The target was a DUF721 domain-containing protein from Burkholderiales, possibly a single domain of it: MSEGLARLGWLLQESNRRLALVSPCLPGALKRFVQAGTLDEDGWTLLASNAAVAAKLRQLHPRLEQMLVEAGLQPSRVRIKVLSPRA

The starting binder was a 124-residue nanobody: QVQLQESGGGLVQAGGSLRLSCAASGRTSDILAMGWFRQAPGKEREFVAAVLWHVDGTYYADSVKGRFTISRDNAKNTVFLQMNSLKPEDTAVYYCAGIRQVTGPNVLDSFDYWGKGTQVTVSS

Predicted starting complex, target first:
């Protein structure tokens, strides 16, 4: 397996694992509007479908980071971004 | 649910350039990544490049780094592969593929959607 493909796989799996770990603190109505994004050495990106969802996630931000810390995951920082508009 | 259509393949002299396009249609809003694979006759399919769909991130096979550039236009649901400094060993059918969800430990299993392929032939 090429190094580039292996890095993509690791990133997607670890990003998805983080989404699964924080999912219990998300309101049920919110979960379908949230998607795992990038993972780099500075943190993890959580993608919101729109600005209203992003605002709600920002209210939960300290809890989201705490759940990652409690799971022993590094990095534990969470960035919240709004998904690009659909074409 | 997602259809992928490649274009831009053809015959080119060594050292030349081609630009491949892959248009995605159908339910595309939750695509996580798009990429390119290639398969030469008698060889296993190999990874070429991938791009994350909603955030920055590009990944390349070592054999194409510095020569190929992957990019995307989310407004057009299109991913591109700019292939420069082409070599005869780049001759292959190039496939566009996409990930909507991670499936299992092997990332290749997560590429669930594939195009039909476009032929690239690089003559010496």
């Amino acid at each position: 397996m090429s190094e580039g493909l292996a890095r993509l796989g690791w990133l997607l799996q670890e990003s998805n694992r983080r989404l699964a770990l924080v999912s219990p603190c998300l309101p049920g109505a919110l979960k379908r509007f949230v998607q795992a994004g990038t993972l780099d050495e500075d943190g993890w990106t959580l993608l919101a479908s729109n600005a209203a969802v992003a605002a709600k996630l920002r209210q939960l931000h300290p809890r989201l980071e705490q759940m990652l810390v409690e799971a022993g995951l590094q990095p534990s920082r969470v960035r919240i971004k709004v998904l690009s508009p659909r074409a | 649910q997602v259809q992928l259509q490649e274009s831009g393949g053809g015959l080119v002299q060594a050292g030349g350039s081609l630009r491949l396009s892959c248009a995605a249609s159908g339910r595309t809003s939750d695509i996580l990544a798009m990429g390119w694979f290639r398969q030469a006759p008698g060889k296993e399919r190999e990874f070429v490049a991938a791009v994350l769909w909603h955030v920055d991130g590009t990944y390349y096979a070592d054999s194409v780094k510095g020569r190929f550039t992957i990019s995307r236009d989310n407004a057009k649901n299109t991913v591109f592969l700019q292939m420069n400094s082409l070599k005869p060993e780049d001759t292959a059918v190039y496939y566009c593929a996409g990930i909507r969800q991670v499936t299992g430990p092997n990332v290749l299993d997560s590429f669930d959607y594939w195009g039909k392929g476009t032929q690239v032939t690089v003559s010496s």

The site combined a helical stretch of the target, bearing L5, L8, L11 and L12, with strands carrying Q35, T38, T45 and L47 and a loop around L83. The nanobody's CDR3 lay against the helical stretch, while CDR2 reached all three regions. Numbering is sequential along each chain and follows no antibody scheme, and all mutations were in the binder. Every structure and binding outcome was computed, and none was measured. Each trial modified the baseline, meaning the best design up to that point.

Trial 1 examined I99V and L108D in CDR3, where I99 grazed target L12 and L108 rested on target L5. Predicted binding was diminished, and no reliable pose emerged. A carboxylate beside a leucine was plausibly costly, although the two mutations were not separated.

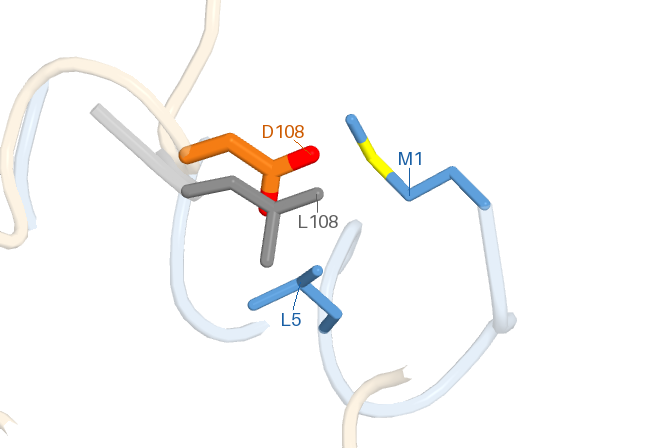
L108D is shown near target M1 and L5, with the old side chain gray, the new one orange and target residues blue. These views use one predicted model apiece and draw its polar contacts as dashes; the text counts only contacts that most of the models share.

Trial 2 combined V55E, at a valine lying against target T38 and L47, with G104S, at a glycine whose backbone hydrogen-bonded to target Q13. The variant was predicted to bind more tightly and became the baseline. E55 kept the valine's contacts, added target G37 and T45, and hydrogen-bonded to the backbone and side chain of T38, while S104 lost the bond to Q13. Glutamate may have suited these strands by offering both methylene groups for packing and a polar tip.

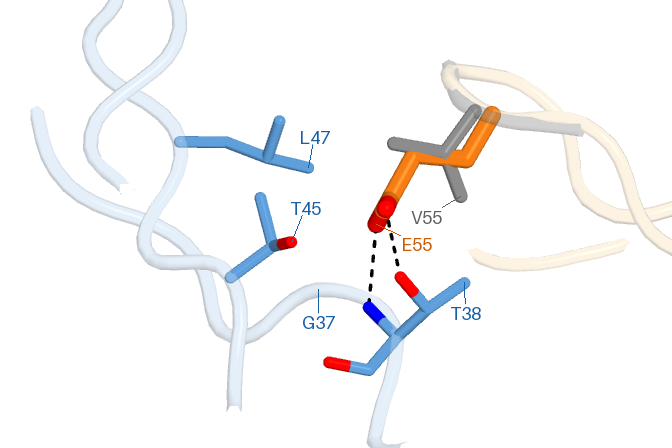
V55E is shown with target G37, T38, T45 and L47.

Trial 3 introduced H54R and S104W, where the histidine lay against target L83 and the serine brushed target Q13. Against the baseline, its computed binding was judged worse. R54 still met L83, and W104 both contacted and hydrogen-bonded to Q13, so the contacts did not explain the loss.

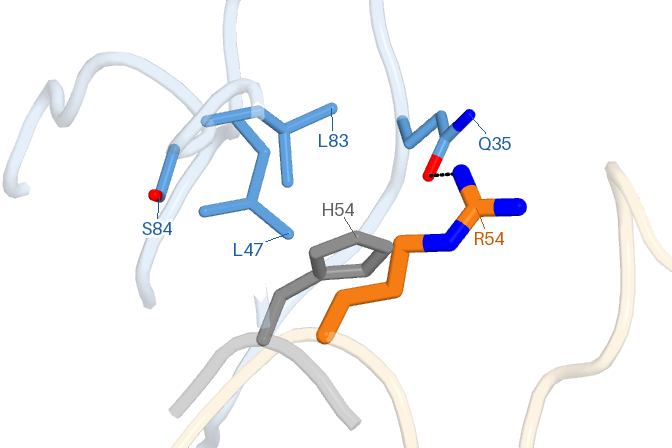
H54R is shown with target Q35, L47, L83 and S84.

Trial 4 paired H54S, at the contact with target L83, with Y59I, at a tyrosine spanning target G4, R7 and L8. The pair was predicted to impair binding severely, and the binder could not be placed with confidence. Isoleucine probably could not reproduce the broad ring surface along the helix, and serine offered L83 little.

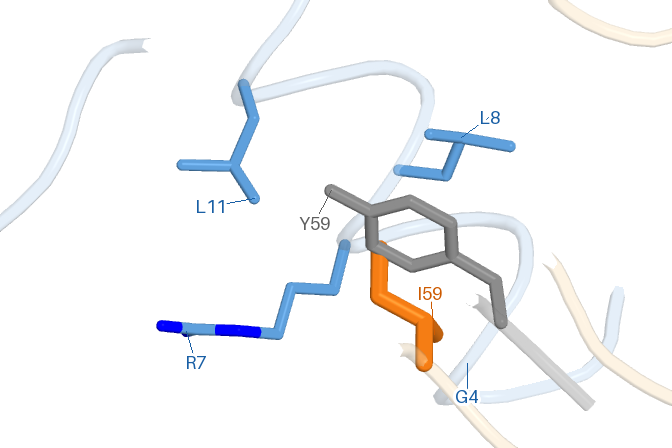
Y59I is shown with target G4, R7, L8 and L11.

Trial 5 made L52G and P105E, replacing a leucine that touched target L11 and a proline that skimmed target Q13. By the model's reckoning, this was a much weaker binder, with no dependable pose. Losing a hydrophobic side chain and loosening two loops could both have contributed.

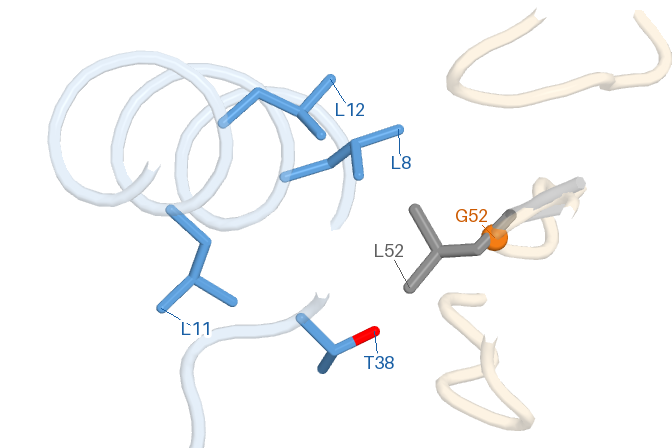
L52G is shown with target L8, L11, L12 and T38.

Trial 6 combined L52S, at the same contact with target L11, with T58E, at a residue lacking a stable partner. The change seemed to hurt predicted binding. S52 only grazed target L8 and E55 lost target L47, although binder F111 gained target L5. Serine was probably too small and polar for this leucine-rich surface.

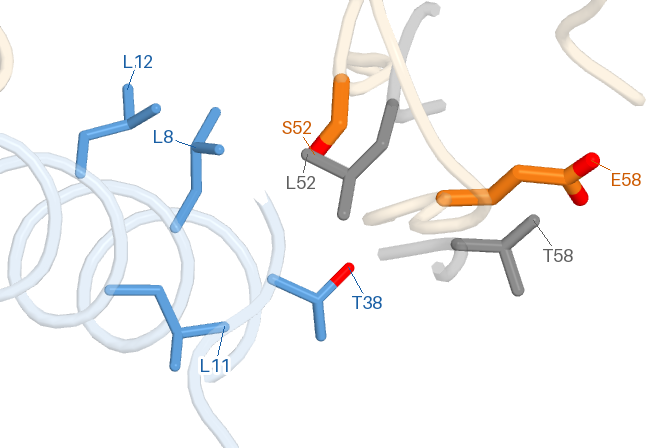
L52S and T58E are shown with target L8, L11, L12 and T38.

Trial 7 examined A33V, at a CDR1 alanine that scarcely reached target L8, and R100T, at an arginine with no lasting target contact. Modelled binding was enhanced, and both mutations entered the baseline. V33 nestled against target L8 and L12, binder I99 ceased to pack against L12, and T100 remained unengaged. The valine plausibly filled a small hydrophobic gap, though its effect was not isolated.

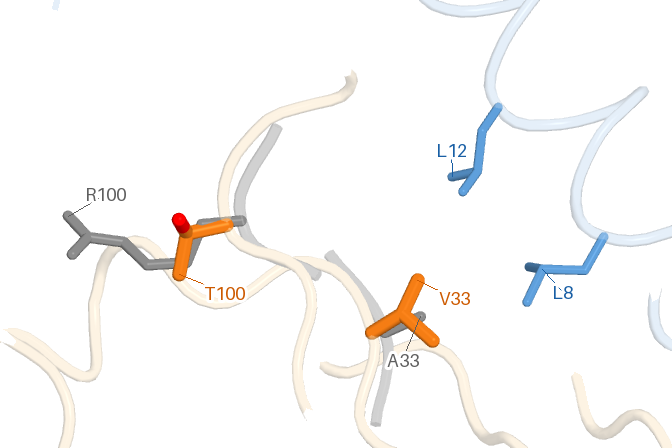
A33V and R100T are shown with target L8 and L12.

Trial 8 paired H54R, beside target L83, with S104G, at the serine brushing target Q13. Predicted binding was about level with the baseline, which was retained. R54 kept L83, and G104 recovered its backbone hydrogen bond to Q13. Unless the two effects cancelled, this suggested that tryptophan had been the liability in trial 3 and glutamate the main benefit in trial 2.

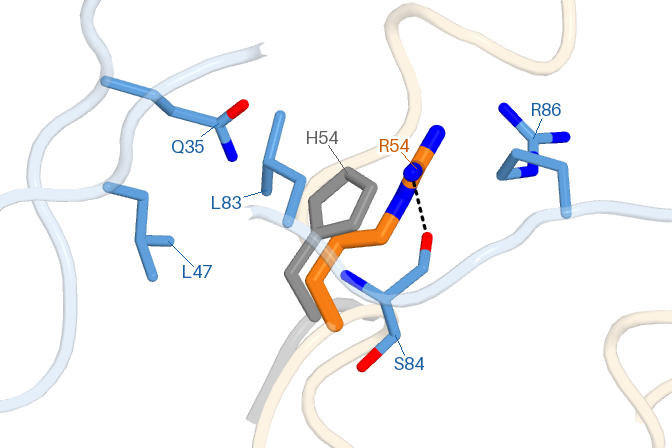
H54R is shown with target Q35, L47, L83, S84 and R86.

Trial 9 introduced E55N and T58E. T58 had no steady partner, whereas E55 covered target G37, T38, T45 and L47 and here hydrogen-bonded to both threonines. The variant's computed binding was judged far worse. N55 kept the bonds to T38 but lost the other three residues, while binder L52 moved from target L11 to T38 and H54 picked up L47. Asparagine probably lacked the necessary reach, although T58E, also present in trial 6, may have shared the blame.

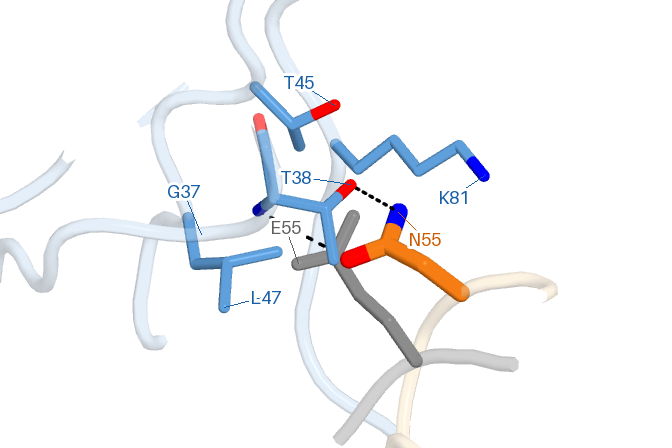
E55N is shown with target G37, T38, T45, L47 and K81.

Trial 10 made H54S and L108W, at residues resting on target L83 and L5, respectively. The pair was expected to impair binding. S54 hardly reached L83, while W108 still lay against L5. Thinner packing at position 54 was one likely cost, and the bulky indole found no additional partner.

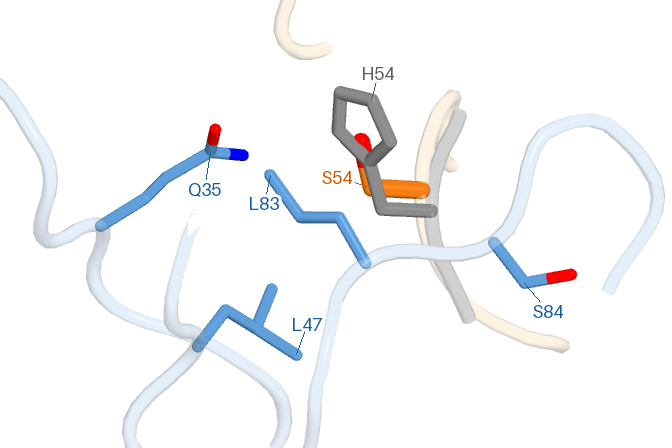
H54S is shown with target Q35, L47, L83 and S84.

Trial 11 combined V33I, at the contact with target L8 and L12, with V102D, at another valine touching L12. The model rated the variant a weaker binder. Both positions kept their partners, D102 added a hydrogen bond to target N16, and target G4 passed from binder Y59 to F47. The new bond may not have repaid the desolvation of a charge beside leucine, or isoleucine may have crowded its niche.

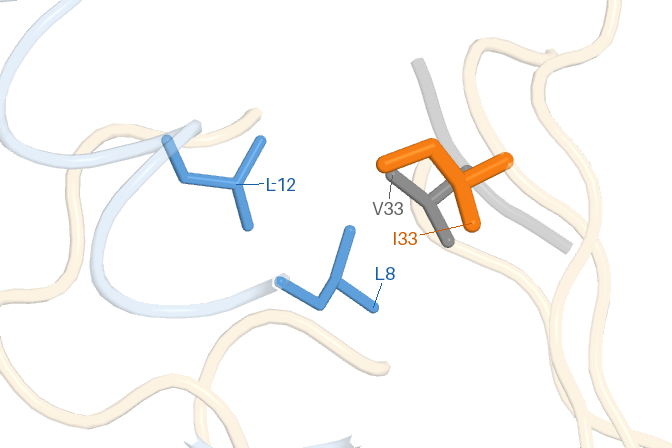
V33I is shown with target L8 and L12.

Trial 12 introduced V33R, facing target L8 and L12, and Y59Q, facing target G4, R7 and L8. The change appeared to hurt predicted binding badly, and no trustworthy pose was found. Both mutations put polar groups around L8, which probably needed nonpolar cover.

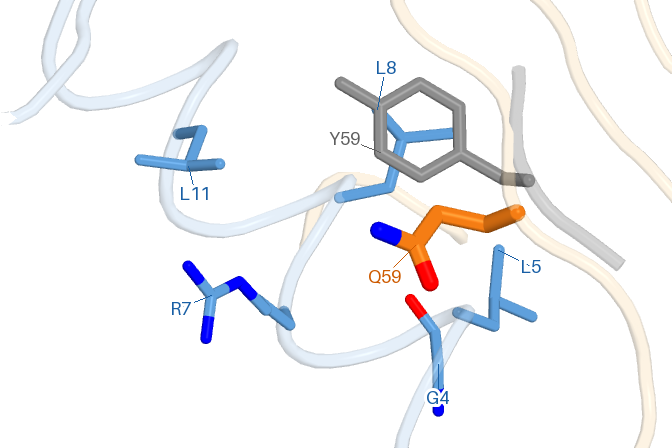
Y59Q is shown with target G4, L5, R7, L8 and L11.

Trial 13 examined L52F and L108Y, at the leucines contacting target L11 and L5, respectively. Computed binding was diminished. F52 spread across target L8, L11, L12 and T38, but Y108 only skimmed L5, and target G4 again shifted from binder Y59 to F47. Poorer contact with L5 may have outweighed the gains, or the phenyl ring may itself have fitted badly.

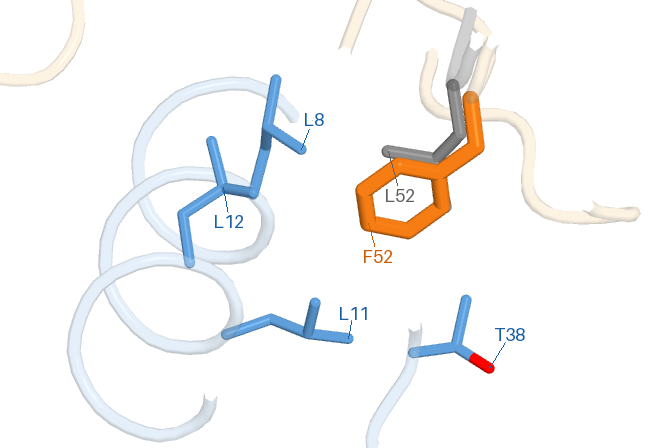
L52F is shown with target L8, L11, L12 and T38.

Trial 14 paired D30Y, at a CDR1 residue without a persistent target contact, with H54F, beside target L83. The variant was predicted to bind more loosely. Y30 found no partner and F54 preserved the contact with L83, leaving no evident explanation at the interface.

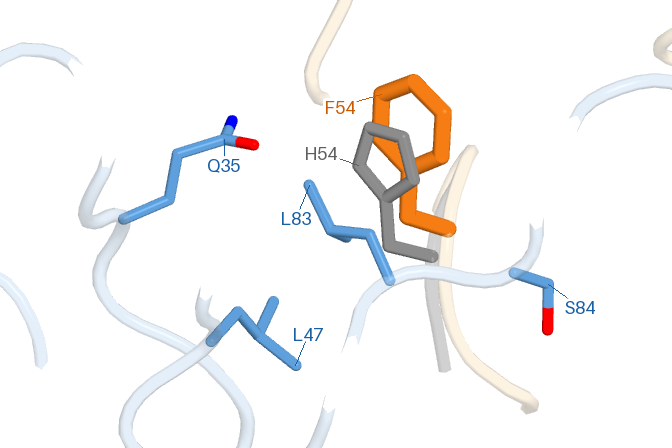
H54F is shown with target Q35, L47, L83 and S84.

Trial 15 made M34V in CDR1 and D112T in CDR3, where neither residue steadily touched the target. Its modelled binding was judged better, and both mutations were carried forward. Neither new residue engaged the target either, so direct contacts could not account for the gain. An effect on loop support or overall charge was conceivable.

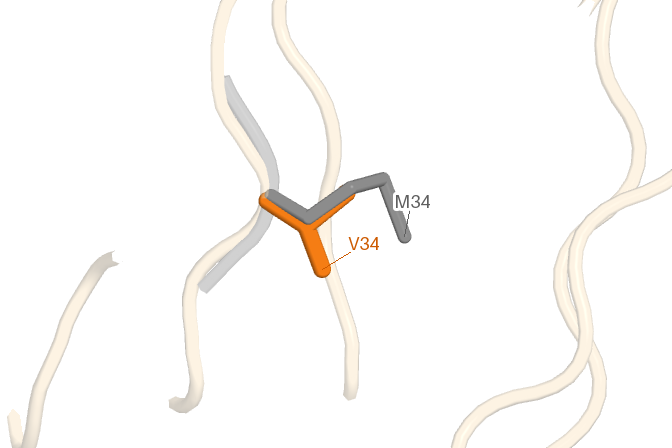
M34V is shown with no target residue close enough to be drawn.

Trial 16 combined E55G, at the glutamate bonded to target T38, with V102Y, at a valine now touching target L12 and N16. The pair was predicted to impair binding greatly. The pose shifted, G55 merely brushed target D40, and Y102 kept only L12. Binder S29 lost its backbone bond to target Q35 and H54 lost target L83, although L52 gained T38. Removing the glutamate probably released an anchor, and the larger tyrosine may have added to the displacement.

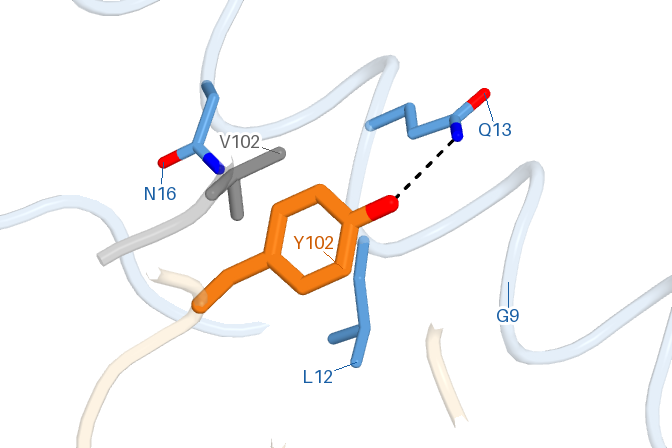
V102Y is shown with target G9, L12, Q13 and N16.

Trial 17 introduced Y59E, at the ring covering target G4, R7 and L8, and F111L, at a residue lightly touching target L5 and L8. In the model's estimate, the variant was a far weaker binder, and its placement was uncertain. Although glutamate might have paired with R7, it fared like isoleucine and glutamine. This pointed to a need for the ring, though each replacement had come with a second mutation.

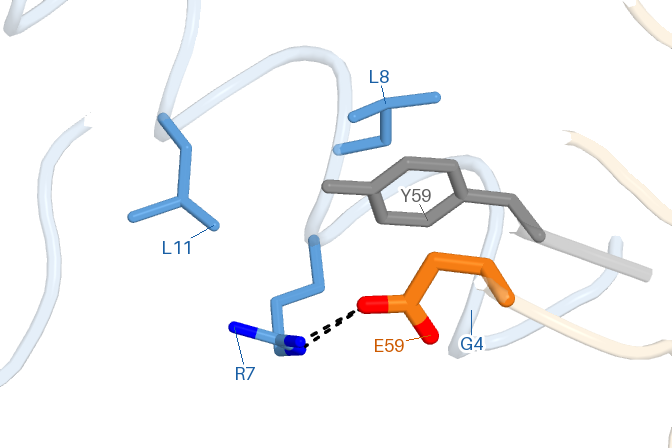
Y59E is shown with target G4, R7, L8 and L11.

Trial 18 paired A50G, at an alanine grazing target L8, with E55D, at the contact with target G37, T38, T45 and L47. The change seemed to hurt computed binding greatly. D55 formed a salt bridge with target K81 and still touched T38 and bonded to its backbone, but lost the remaining contacts. Binder G50 and V107 both lost L8. Charge alone apparently could not substitute for glutamate's length, although the glycine may also have been costly.

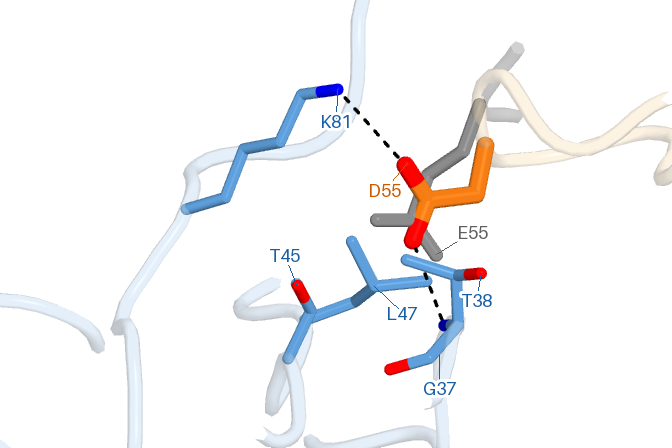
E55D is shown with target G37, T38, T45, L47 and K81.

Trial 19 examined I99T and L108I, where I99 skimmed target L12 and L108 lay against target L5. Predicted binding was diminished. I108 retained L5, but T99 had no stable partner and binder V107 lost target L8. Added polarity or altered branching may have disturbed the fit of CDR3 along the helix.

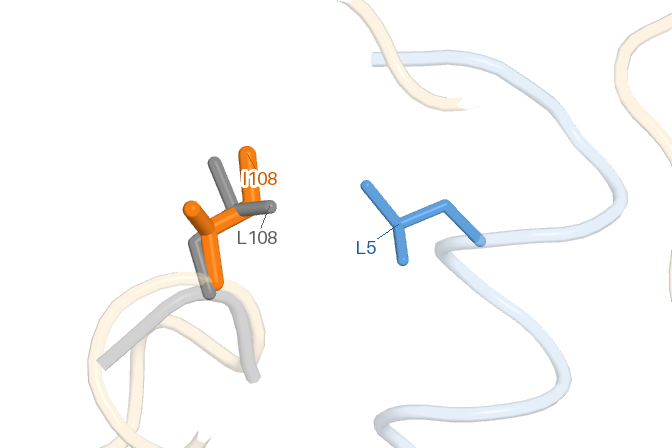
L108I is shown with target L5.

The best design overall came from trial 15 and carried A33V, M34V, V55E, R100T, G104S and D112T: QVQLQESGGGLVQAGGSLRLSCAASGRTSDILVVGWFRQAPGKEREFVAAVLWHEDGTYYADSVKGRFTISRDNAKNTVFLQMNSLKPEDTAVYYCAGITQVTSPNVLDSFTYWGKGTQVTVSS

It was predicted to bind far better than the starting nanobody, and its interface was modelled with confidence.

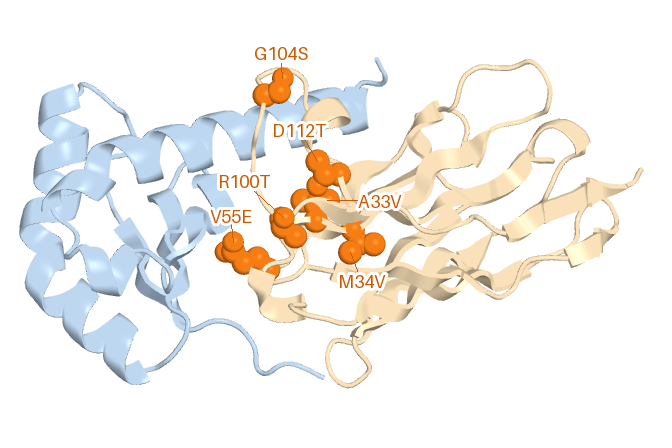
The whole final complex is shown with the target pale blue, the binder pale orange and side chains that differ from the start as orange spheres.

Taken together, and allowing for mutations having been tested in pairs, the predictions favored closely fitted, largely nonpolar cover for the target's helical leucines. Binder F47 and L108 met L5, V107 met L5 and L8, V33 bridged L8 and L12, L52 met L11, and V102 met L12, while the aromatic Y59 lay across G4, R7 and L8. On the strands, they favored glutamate at binder position 55, long enough to pack broadly while hydrogen-bonding to target T38. Binder H54 covered target L83, where arginine appeared tolerable, and binder S29 and N77 added hydrogen bonds to target Q35 and A87. The predictions disfavored designs that shortened E55, replaced Y59, put charges against the leucines, or exchanged L52 or L108 for smaller, aromatic or differently branched side chains, even where new contacts appeared.